Reshaping a minibinder against BlaI

A phenylalanine, the first of an adjacent pair on a helix, was the landmark of this site on the regulatory protein BlaI, from Bacillota.

The target sequence was: MINQIKKLPDAEFEIMKTIWSMSEPVTSSQIAEKMSDHNWKLPTLTSFLKRLIEKGFLRTEKTGKERQYYSLVSQSDYLKFETENFFGSVHNNSLSSLVTNLYETDKLSSQDIDELIRFLEEVKDRNNDK

The starting minibinder, 66 residues long, was: QFSYDNLSPELRRYYAIAATSVSRLRSRGASEELIEKFREAFAEILRKNKGISDEEIELFRELINQ

The predicted pose of the binder on its target:
């Protein structure tokens, strides 16, 4: 069975980081309390949680007075995906800019540049070959 | 000292990407000189492309150099 991980918008990523830091199951009230610095109203947070369920990151069940949420994607798996997605899906202009900036500083040996290129190709090949 | 929680949500994502990339580079035998330059180039690209304040970039640099 193949899991398909989607890149999360910033708000949804922060919600998942919060959930991963807590003992499951979690409730909307517990998440809102932990994220009080974001100043989100509970209906807004619930809307984000619904989107996370639709994207396959969470499941929910009603076991008491509040809905409970469980993560379906681990933090380590998501961060591995984010890293591979960032380097594998970045347009040539972004990778080109990174390499150009490093090369133009004239601070790297050709061996260092070769190692950087090999690293970037490995990340891109993994993402493309999966 | 600066902490991860002082970063904006967007910078927290890029911190995780940068840290993962450094770990991969180091495990393949990249020199510490390359790693240092990679960190600086990564931070500079974020500064130029994302409109991130000098204060936030300083926090980011402190954290990735730990």
């Amino acid at each position: 069975m193949i899991n398909q991980i989607k890149k999360l918008p910033d708000a949804e990523f922060e919600i998942m980081k919060t959930i991963w830091s807590m003992s499951e199951p979690v409730t909307s009230s517990q998440i809102a309390e932990k994220m009080s610095d974001h100043n989100w109203k509970l209906p807004t947070l619930t809307s984000f949680l619904k989107r996370l369920i639709e994207k396959g990151f969470l499941r929910t069940e009603k076991t008491g007075k509040e809905r409970q949420y469980y993560s379906l994607v681990s933090q380590s798996d998501y961060l591995k995906f984010e890293t591979e997605n960032f380097f594998g899906s970045v347009h040539n202009n972004s990778l080109s800019s990174l390499v150009t900036n490093l090369y133009e500083t004239d601070k790297l040996s050709s061996q260092d540049i070769d190692e950087l290129i090999r690293f970037l190709e490995e990340v891109k090949d993994r993402n493309n070959d999966k | 000292q600066f902490s991860y929680d002082n970063l904006s949500p967007e910078l927290r994502r890029y911190y995780a990407i940068a840290a993962t990339s450094v770990s991969r580079l180091r495990s393949r035998g990249a020199s510490e000189e390359l790693i240092e330059k990679f960190r600086e180039a990564f931070a500079e690209i974020l500064r130029k492309n994302k409109g991130i304040s000098d204060e936030e970039i300083e926090l980011f640099r402190e954290l990735i150099n730990q």

That landmark was the target's Phe86. Each step mutated the parent, meaning the best binder so far, and every contact partner named here belonged to the target. All structures and changes in binding were predictions, and none was measured.

1. The first step made I17M in the binder's first helix. The starting design had no reliable placement on BlaI, so Ile17 had no assignable partners. The mutation was predicted to be harmless but brought no gain. The placement stayed uncertain with methionine, and the parent was kept.

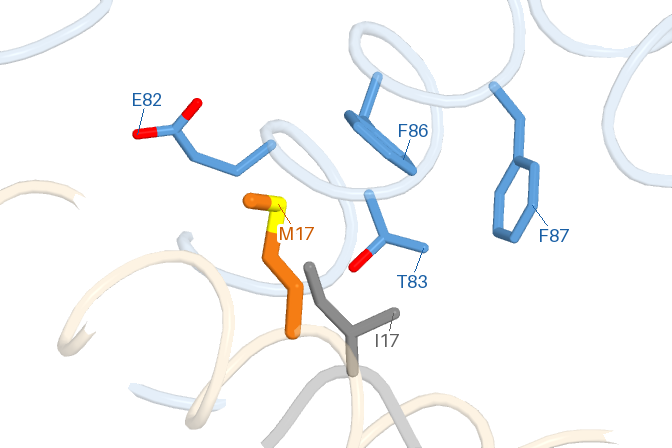
I17M is shown with the old side chain gray, the new one orange, and target residues Glu82, Thr83, Phe86 and Phe87 blue. Here and below, any dashes link polar atoms that lie close in one sampled model; the text goes by what most predictions agree on, which may be fewer bonds.

2. R24D/A30L/F42Y changed the first helix, the following loop and the second helix, all at positions without known partners. Predicted affinity decreased. This variant could not be placed reliably either, so no contacts explained the loss.

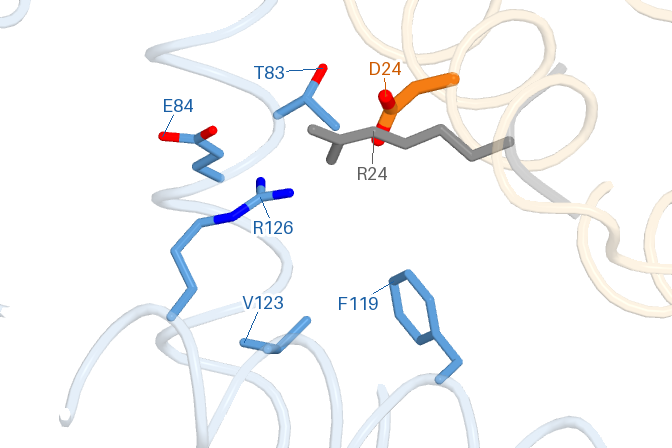
R24D is shown with target residues Thr83, Glu84, Phe119 and Arg126.

3. R12E/R13G/K37R replaced two arginines in the first helix and a lysine in the second, their contacts still unknown. The set was predicted to be harmful. No clear complex emerged, although glycine may have made the helix less stable.

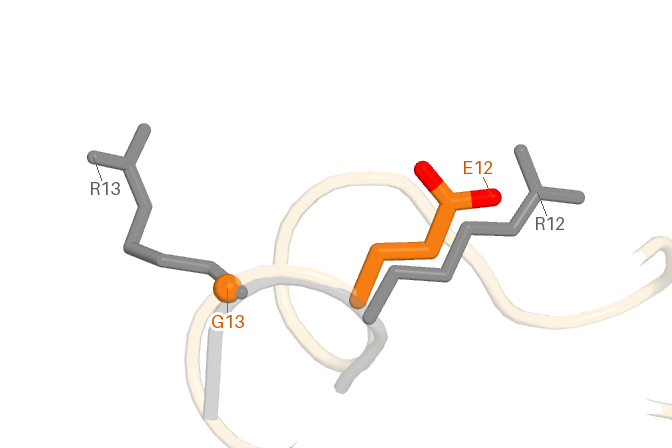
R12E and R13G are shown with the old binder overlaid on the new pose and no target residue close enough to draw.

4. R13N changed just one of those arginines, again without known partners. Predicted affinity fell. With the position on BlaI still unresolved, the cause was unclear, and the starting design remained the parent.

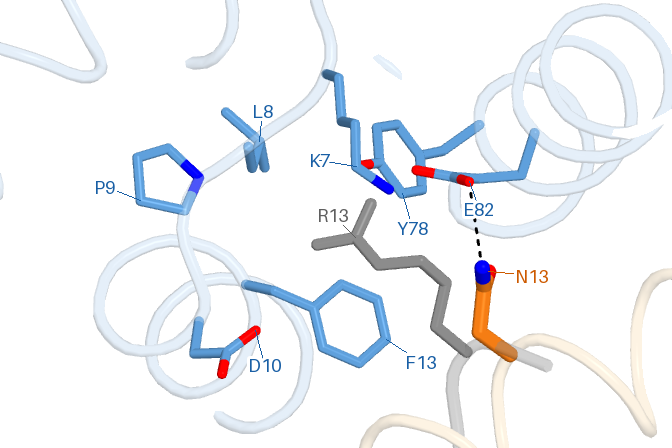
R13N is shown with target residues Lys7, Asp10, Phe13 and Glu82.

5. S21N replaced a serine in the first helix that had no assignable contact. It was predicted to be helpful and was carried forward. The binder now took a definite position, with its Asn21 hydrogen-bonded to target Thr83. The longer side chain may have reached a partner that serine could not.

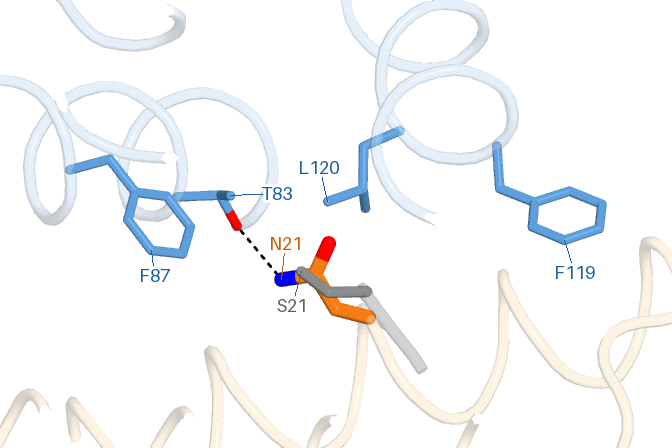
S21N is shown with target residues Thr83, Phe87, Phe119 and Leu120.

6. K37A shortened a second-helix lysine that had rested against target Leu108 and formed a salt bridge with Asp112. Predicted affinity increased greatly, giving a new parent. Ala37 touched target Tyr103, and the binder's Asn21, Arg24 and Phe38 all gained contact with target Phe119, while contacts with Thr105 and Asn101 were lost. Removing the long side chain probably let the helices settle into a fit worth more than the salt bridge.

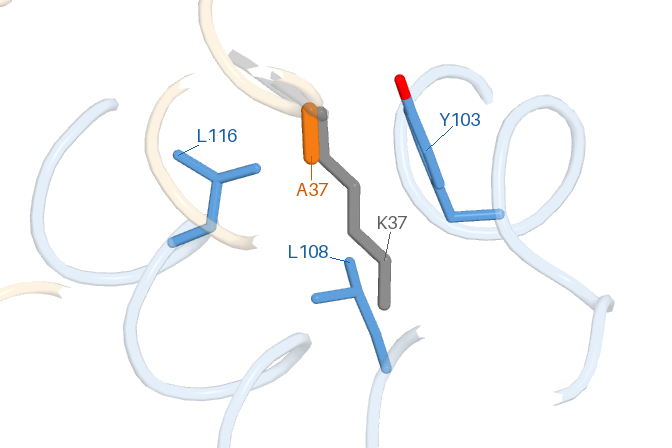
K37A is shown with target Tyr103, Leu108 and Leu116, the old binder overlaid on the new pose.

7. I45L altered a second-helix residue nestled against target Phe86, Phe87 and Leu98. Predicted affinity was about unchanged, and the parent stayed. Leucine kept Phe86 and Leu98 and exchanged Phe87 for Ser94 and Leu95. Elsewhere, binder Asn49 gained a hydrogen bond to target Ser94, but binder Phe38 left Phe119 and Leu120, so gains and losses may have cancelled.

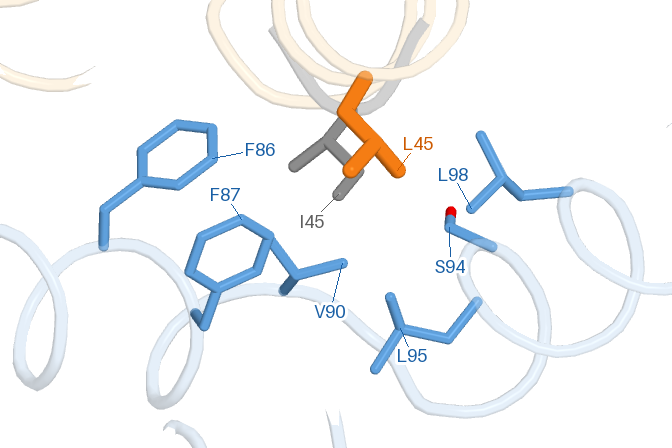
I45L is shown with target residues Phe86, Phe87, Leu95 and Leu98.

8. In T20W/N21V/N49D, the old Thr20 had touched target Leu79, Asn21 had met Thr83 and Phe119, and Asn49, on the second helix, had only grazed Val90. The combination was predicted to be helpful and was adopted. Trp20 lay across target Leu79, Lys80 and Thr83 and hydrogen-bonded to Ser76. Val21 kept Phe119 without the bond to Thr83, and Asp49 hydrogen-bonded to His91 and Ser94. Both the broad ring and the carboxylate's bonds were plausible contributors, but neither was tested alone.

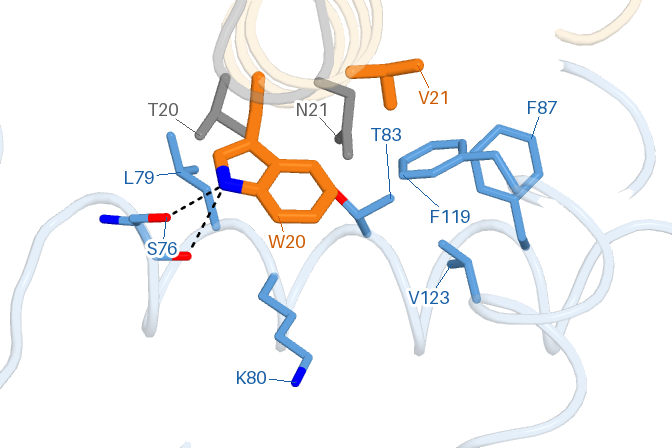
T20W and N21V are shown with target residues Ser76, Leu79, Lys80, Thr83 and Phe119.

9. W20R replaced the tryptophan that had spanned target Ser76, Leu79, Lys80 and Thr83. Predicted affinity decreased sharply. Arginine still touched Leu79 and Lys80 but lost Thr83 and the bonds to Ser76. This patch seemed to suit a broad, flat ring, and a positive charge beside Lys80 may have added a penalty.

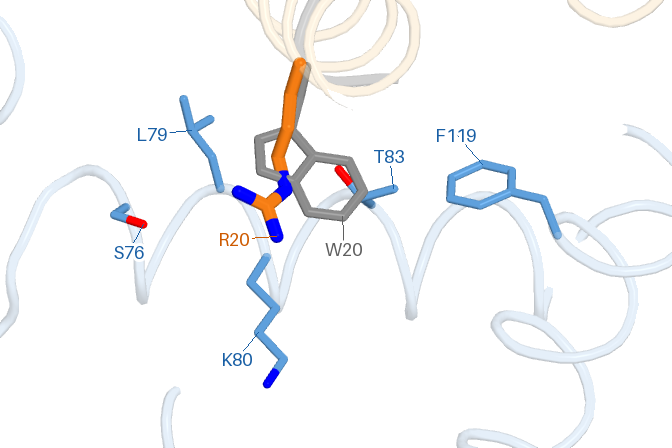
W20R is shown with target residues Ser76, Leu79, Lys80 and Thr83.

10. R13Y/R28I/I45V came next. Binder Arg13 had formed salt bridges with target Asp10 and Glu82, Arg28 had paired with Glu122 and leaned on Phe119, and Ile45 had touched Phe86, Val90 and Leu98. The set was predicted to be very harmful. No dependable complex remained, perhaps because charge pairs and hydrophobic bulk were removed together.

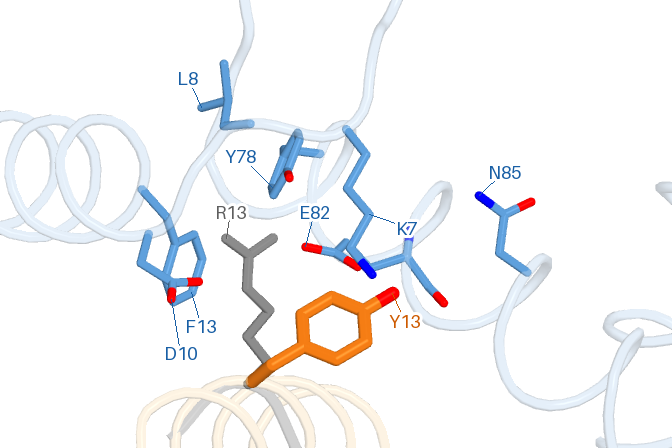
R13Y is shown on the parent's pose with target residues Asp10, Phe13, Tyr78 and Glu82.

11. A41G/I45L/L63V changed an alanine that touched target Leu98, the isoleucine against Phe86, Val90 and Leu98, and a third-helix leucine with no lasting target contact. Predicted affinity increased, and all three were kept. Leu45 retained the isoleucine's partners and added Ser94 and Leu95, while Gly41 only brushed Leu98. Since I45L alone had been neutral in an earlier parent, glycine may have made room for it, though the credit could not be divided.

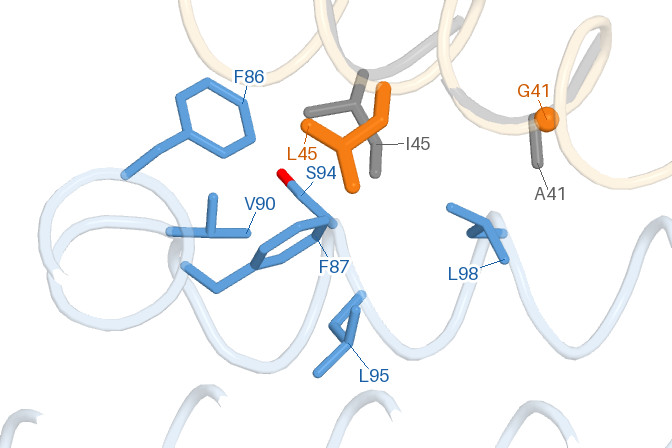
I45L and A41G are shown with target residues Phe86, Val90, Ser94, Leu95 and Leu98.

12. In R24L/E33L/L34D, the old Arg24 had lain against target Phe119, Glu33 had skimmed Leu108, and Leu34, on the second helix, had sat among Leu108, Asp112 and Leu116. A large decrease in predicted affinity followed, and the binder lost its defined position. Placing aspartate between two leucines and near another aspartate was a likely cause, though not an isolated one.

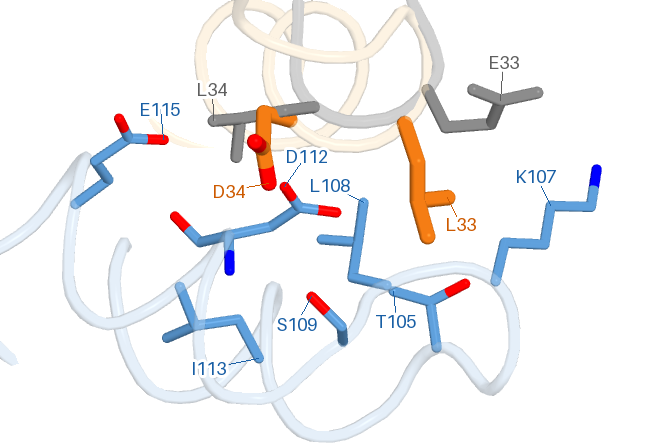
L34D and E33L are shown on the parent's pose with target residues Leu108, Asp112 and Glu115.

13. D5N/F38W/D49I altered a loop aspartate near the like-charged target Asp37, a phenylalanine against Leu116, and the aspartate bonded to His91 and Ser94. Together they were predicted to be very harmful, leaving no trustworthy placement. Isoleucine's side chain could not make those hydrogen bonds, and tryptophan may have been too bulky. Either could have outweighed any relief of repulsion.

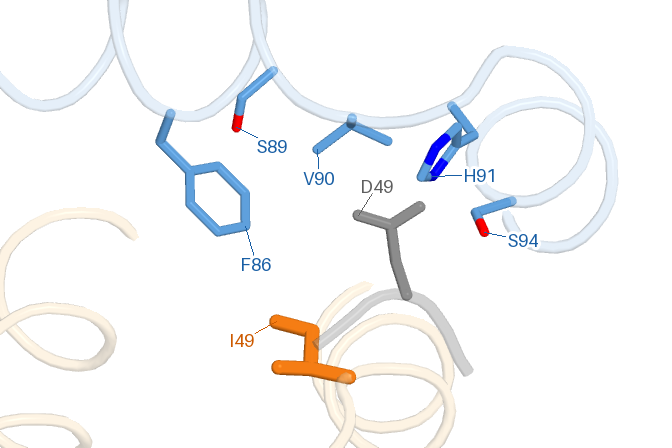
D49I is shown on the parent's pose with target residues Val90, His91 and Ser94.

14. R13H/I17V/D49H replaced the arginine bridging target Asp10 and Glu82, the isoleucine against Glu82, Thr83 and Phe86, and the aspartate at His91 and Ser94. Predicted affinity dropped steeply. His13 made hydrogen bonds in place of salt bridges, Val17 no longer reached Phe86, and His49 found no steady partner. Any of these losses could have contributed.

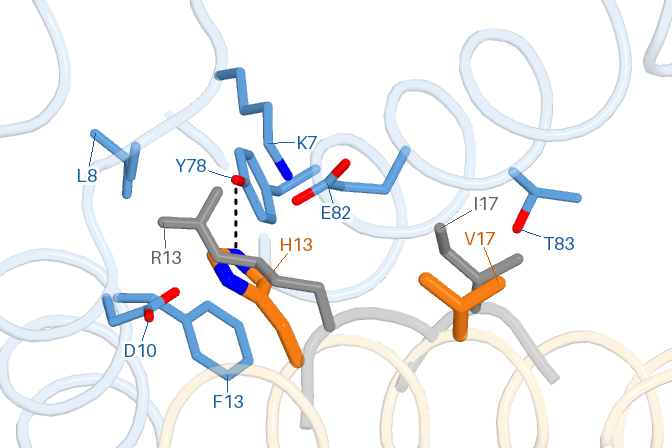
R13H and I17V are shown with target residues Asp10, Phe13, Tyr78, Glu82 and Thr83.

15. N6D/R24E/K50F changed a loop asparagine without a regular partner, the arginine on target Phe119, and a second-helix lysine that touched Phe86 and bonded to Ser89. The set was predicted to be harmless, without displacing the parent. Glu24 still met Phe119 and Phe50 still met Phe86, though the Ser89 bond and some nearby packing went. Contact seemed to matter more than charge at these two positions.

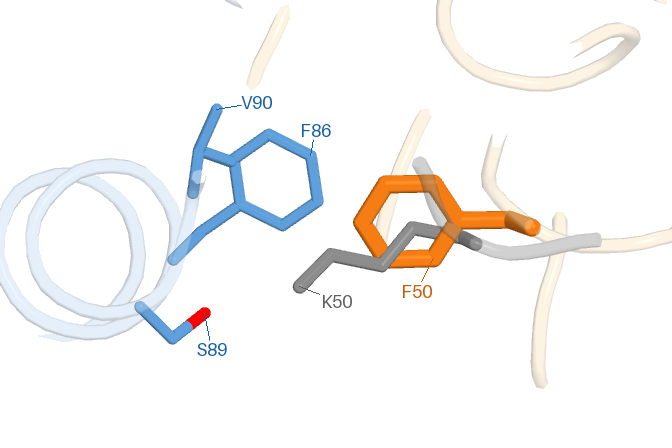
K50F is shown with target residues Phe86, Ser89 and Val90.

16. D5E/R28I/L46M involved the aspartate near target Asp37, the first-helix arginine at Phe119 and Glu122, and a second-helix leucine on Phe86. Predicted affinity decreased. Ile28 merely grazed target Glu115, while Glu5 and Met46 held no consistent contact. Losing the salt bridge and the packing against both aromatic rings was the likely cost.

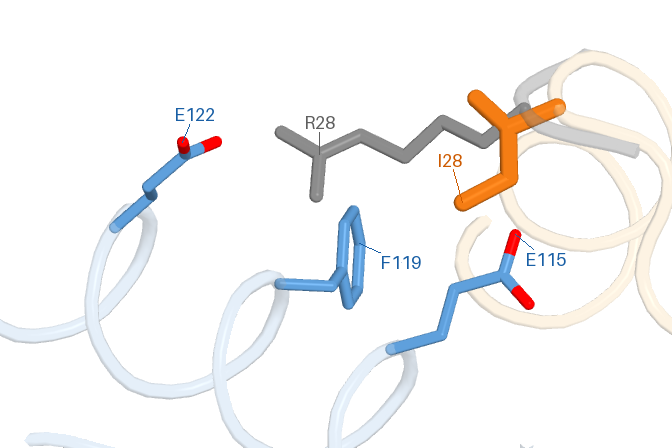
R28I is shown with target residues Glu115, Phe119 and Glu122.

17. In R12Q/A37L/F42L, the old Arg12 had formed a salt bridge with target Glu14, Ala37 had lightly touched Leu102 and Leu108, and Phe42 had pressed against Phe86 and Phe87. The combination was predicted to be very harmful. The binder shifted, Gln12 and Leu42 lacked steady partners, and Leu37 just reached target Leu120 and Lys124. Lost anchors, renewed bulk at position 37, or both may have moved it.

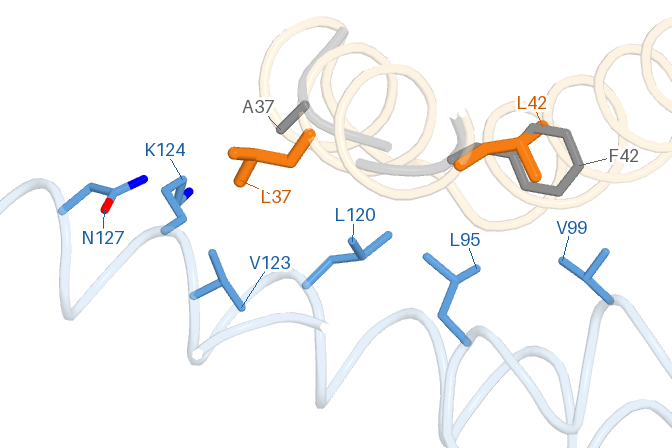
A37L and F42L are shown with target Leu95, Leu120 and Lys124, the old binder overlaid on the new pose.

18. S53P replaced a loop serine that had no persistent contact with BlaI. Predicted affinity held about level, and the parent was retained. Proline made no lasting contact either, and the loop apparently accommodated its rigid backbone.

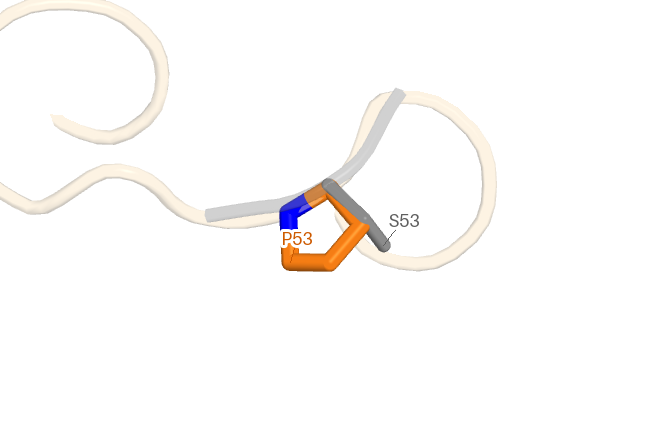
S53P is shown with no target residue close enough to draw.

19. L34Y changed only the leucine lodged among target Leu108, Asp112 and Leu116. Predicted affinity decreased greatly, and the binder could no longer be placed with confidence. The larger ring with its polar tip probably fitted poorly in a space suited to leucine, consistent with the loss when aspartate was among the mutations of step 12.

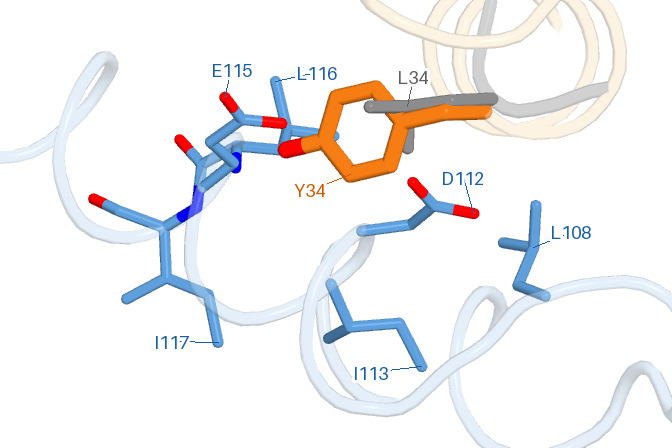
L34Y is shown on the parent's pose with target residues Leu108, Asp112 and Leu116.

The best design was the one from step 11, carrying T20W/S21V/K37A/A41G/I45L/N49D/L63V relative to the start. Its predicted affinity was far higher, and its interface was modelled with confidence.

Its sequence was: QFSYDNLSPELRRYYAIAAWVVSRLRSRGASEELIEAFREGFAELLRKDKGISDEEIELFREVINQ

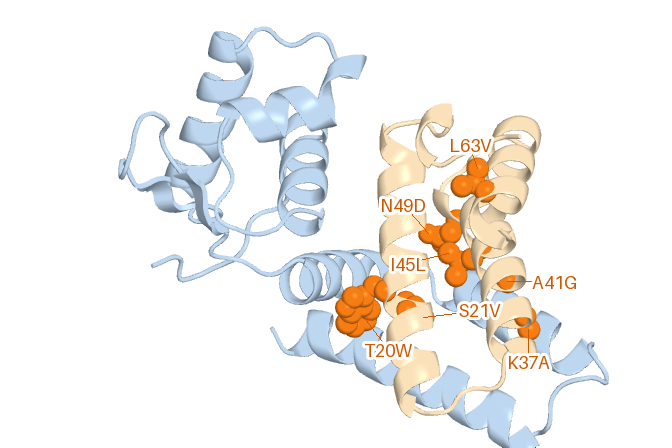
The final complex is shown with the target pale blue, the binder pale orange, and side chains that differ from the start as orange spheres.

The predictions favored a hydrophobic face across two binder helices. The binder's Ile17, Phe42, Leu45 and Leu46 gathered around target Phe86, while its Val21, Arg24, Leu25 and Arg28 covered target Phe119. Single mutations gave the clearest preferences: tryptophan over arginine at binder position 20, leucine over tyrosine at 34, and a small alanine over lysine at 37.

Around that face, the predictions favored matched polar groups, though this evidence came mostly from combined mutations. Binder Arg12 paired with target Glu14, Arg13 with Asp10 and Glu82, and Arg28 with Glu122, while binder Asp49 hydrogen-bonded to His91 and Ser94. Binder positions 6, 24, 50 and 53 tolerated the changes tried. On this computed evidence, the things to avoid were removing those three arginines, losing the ring at 20 or the carboxylate at 49, putting a charge or a large ring at 34, and adding bulk at 37.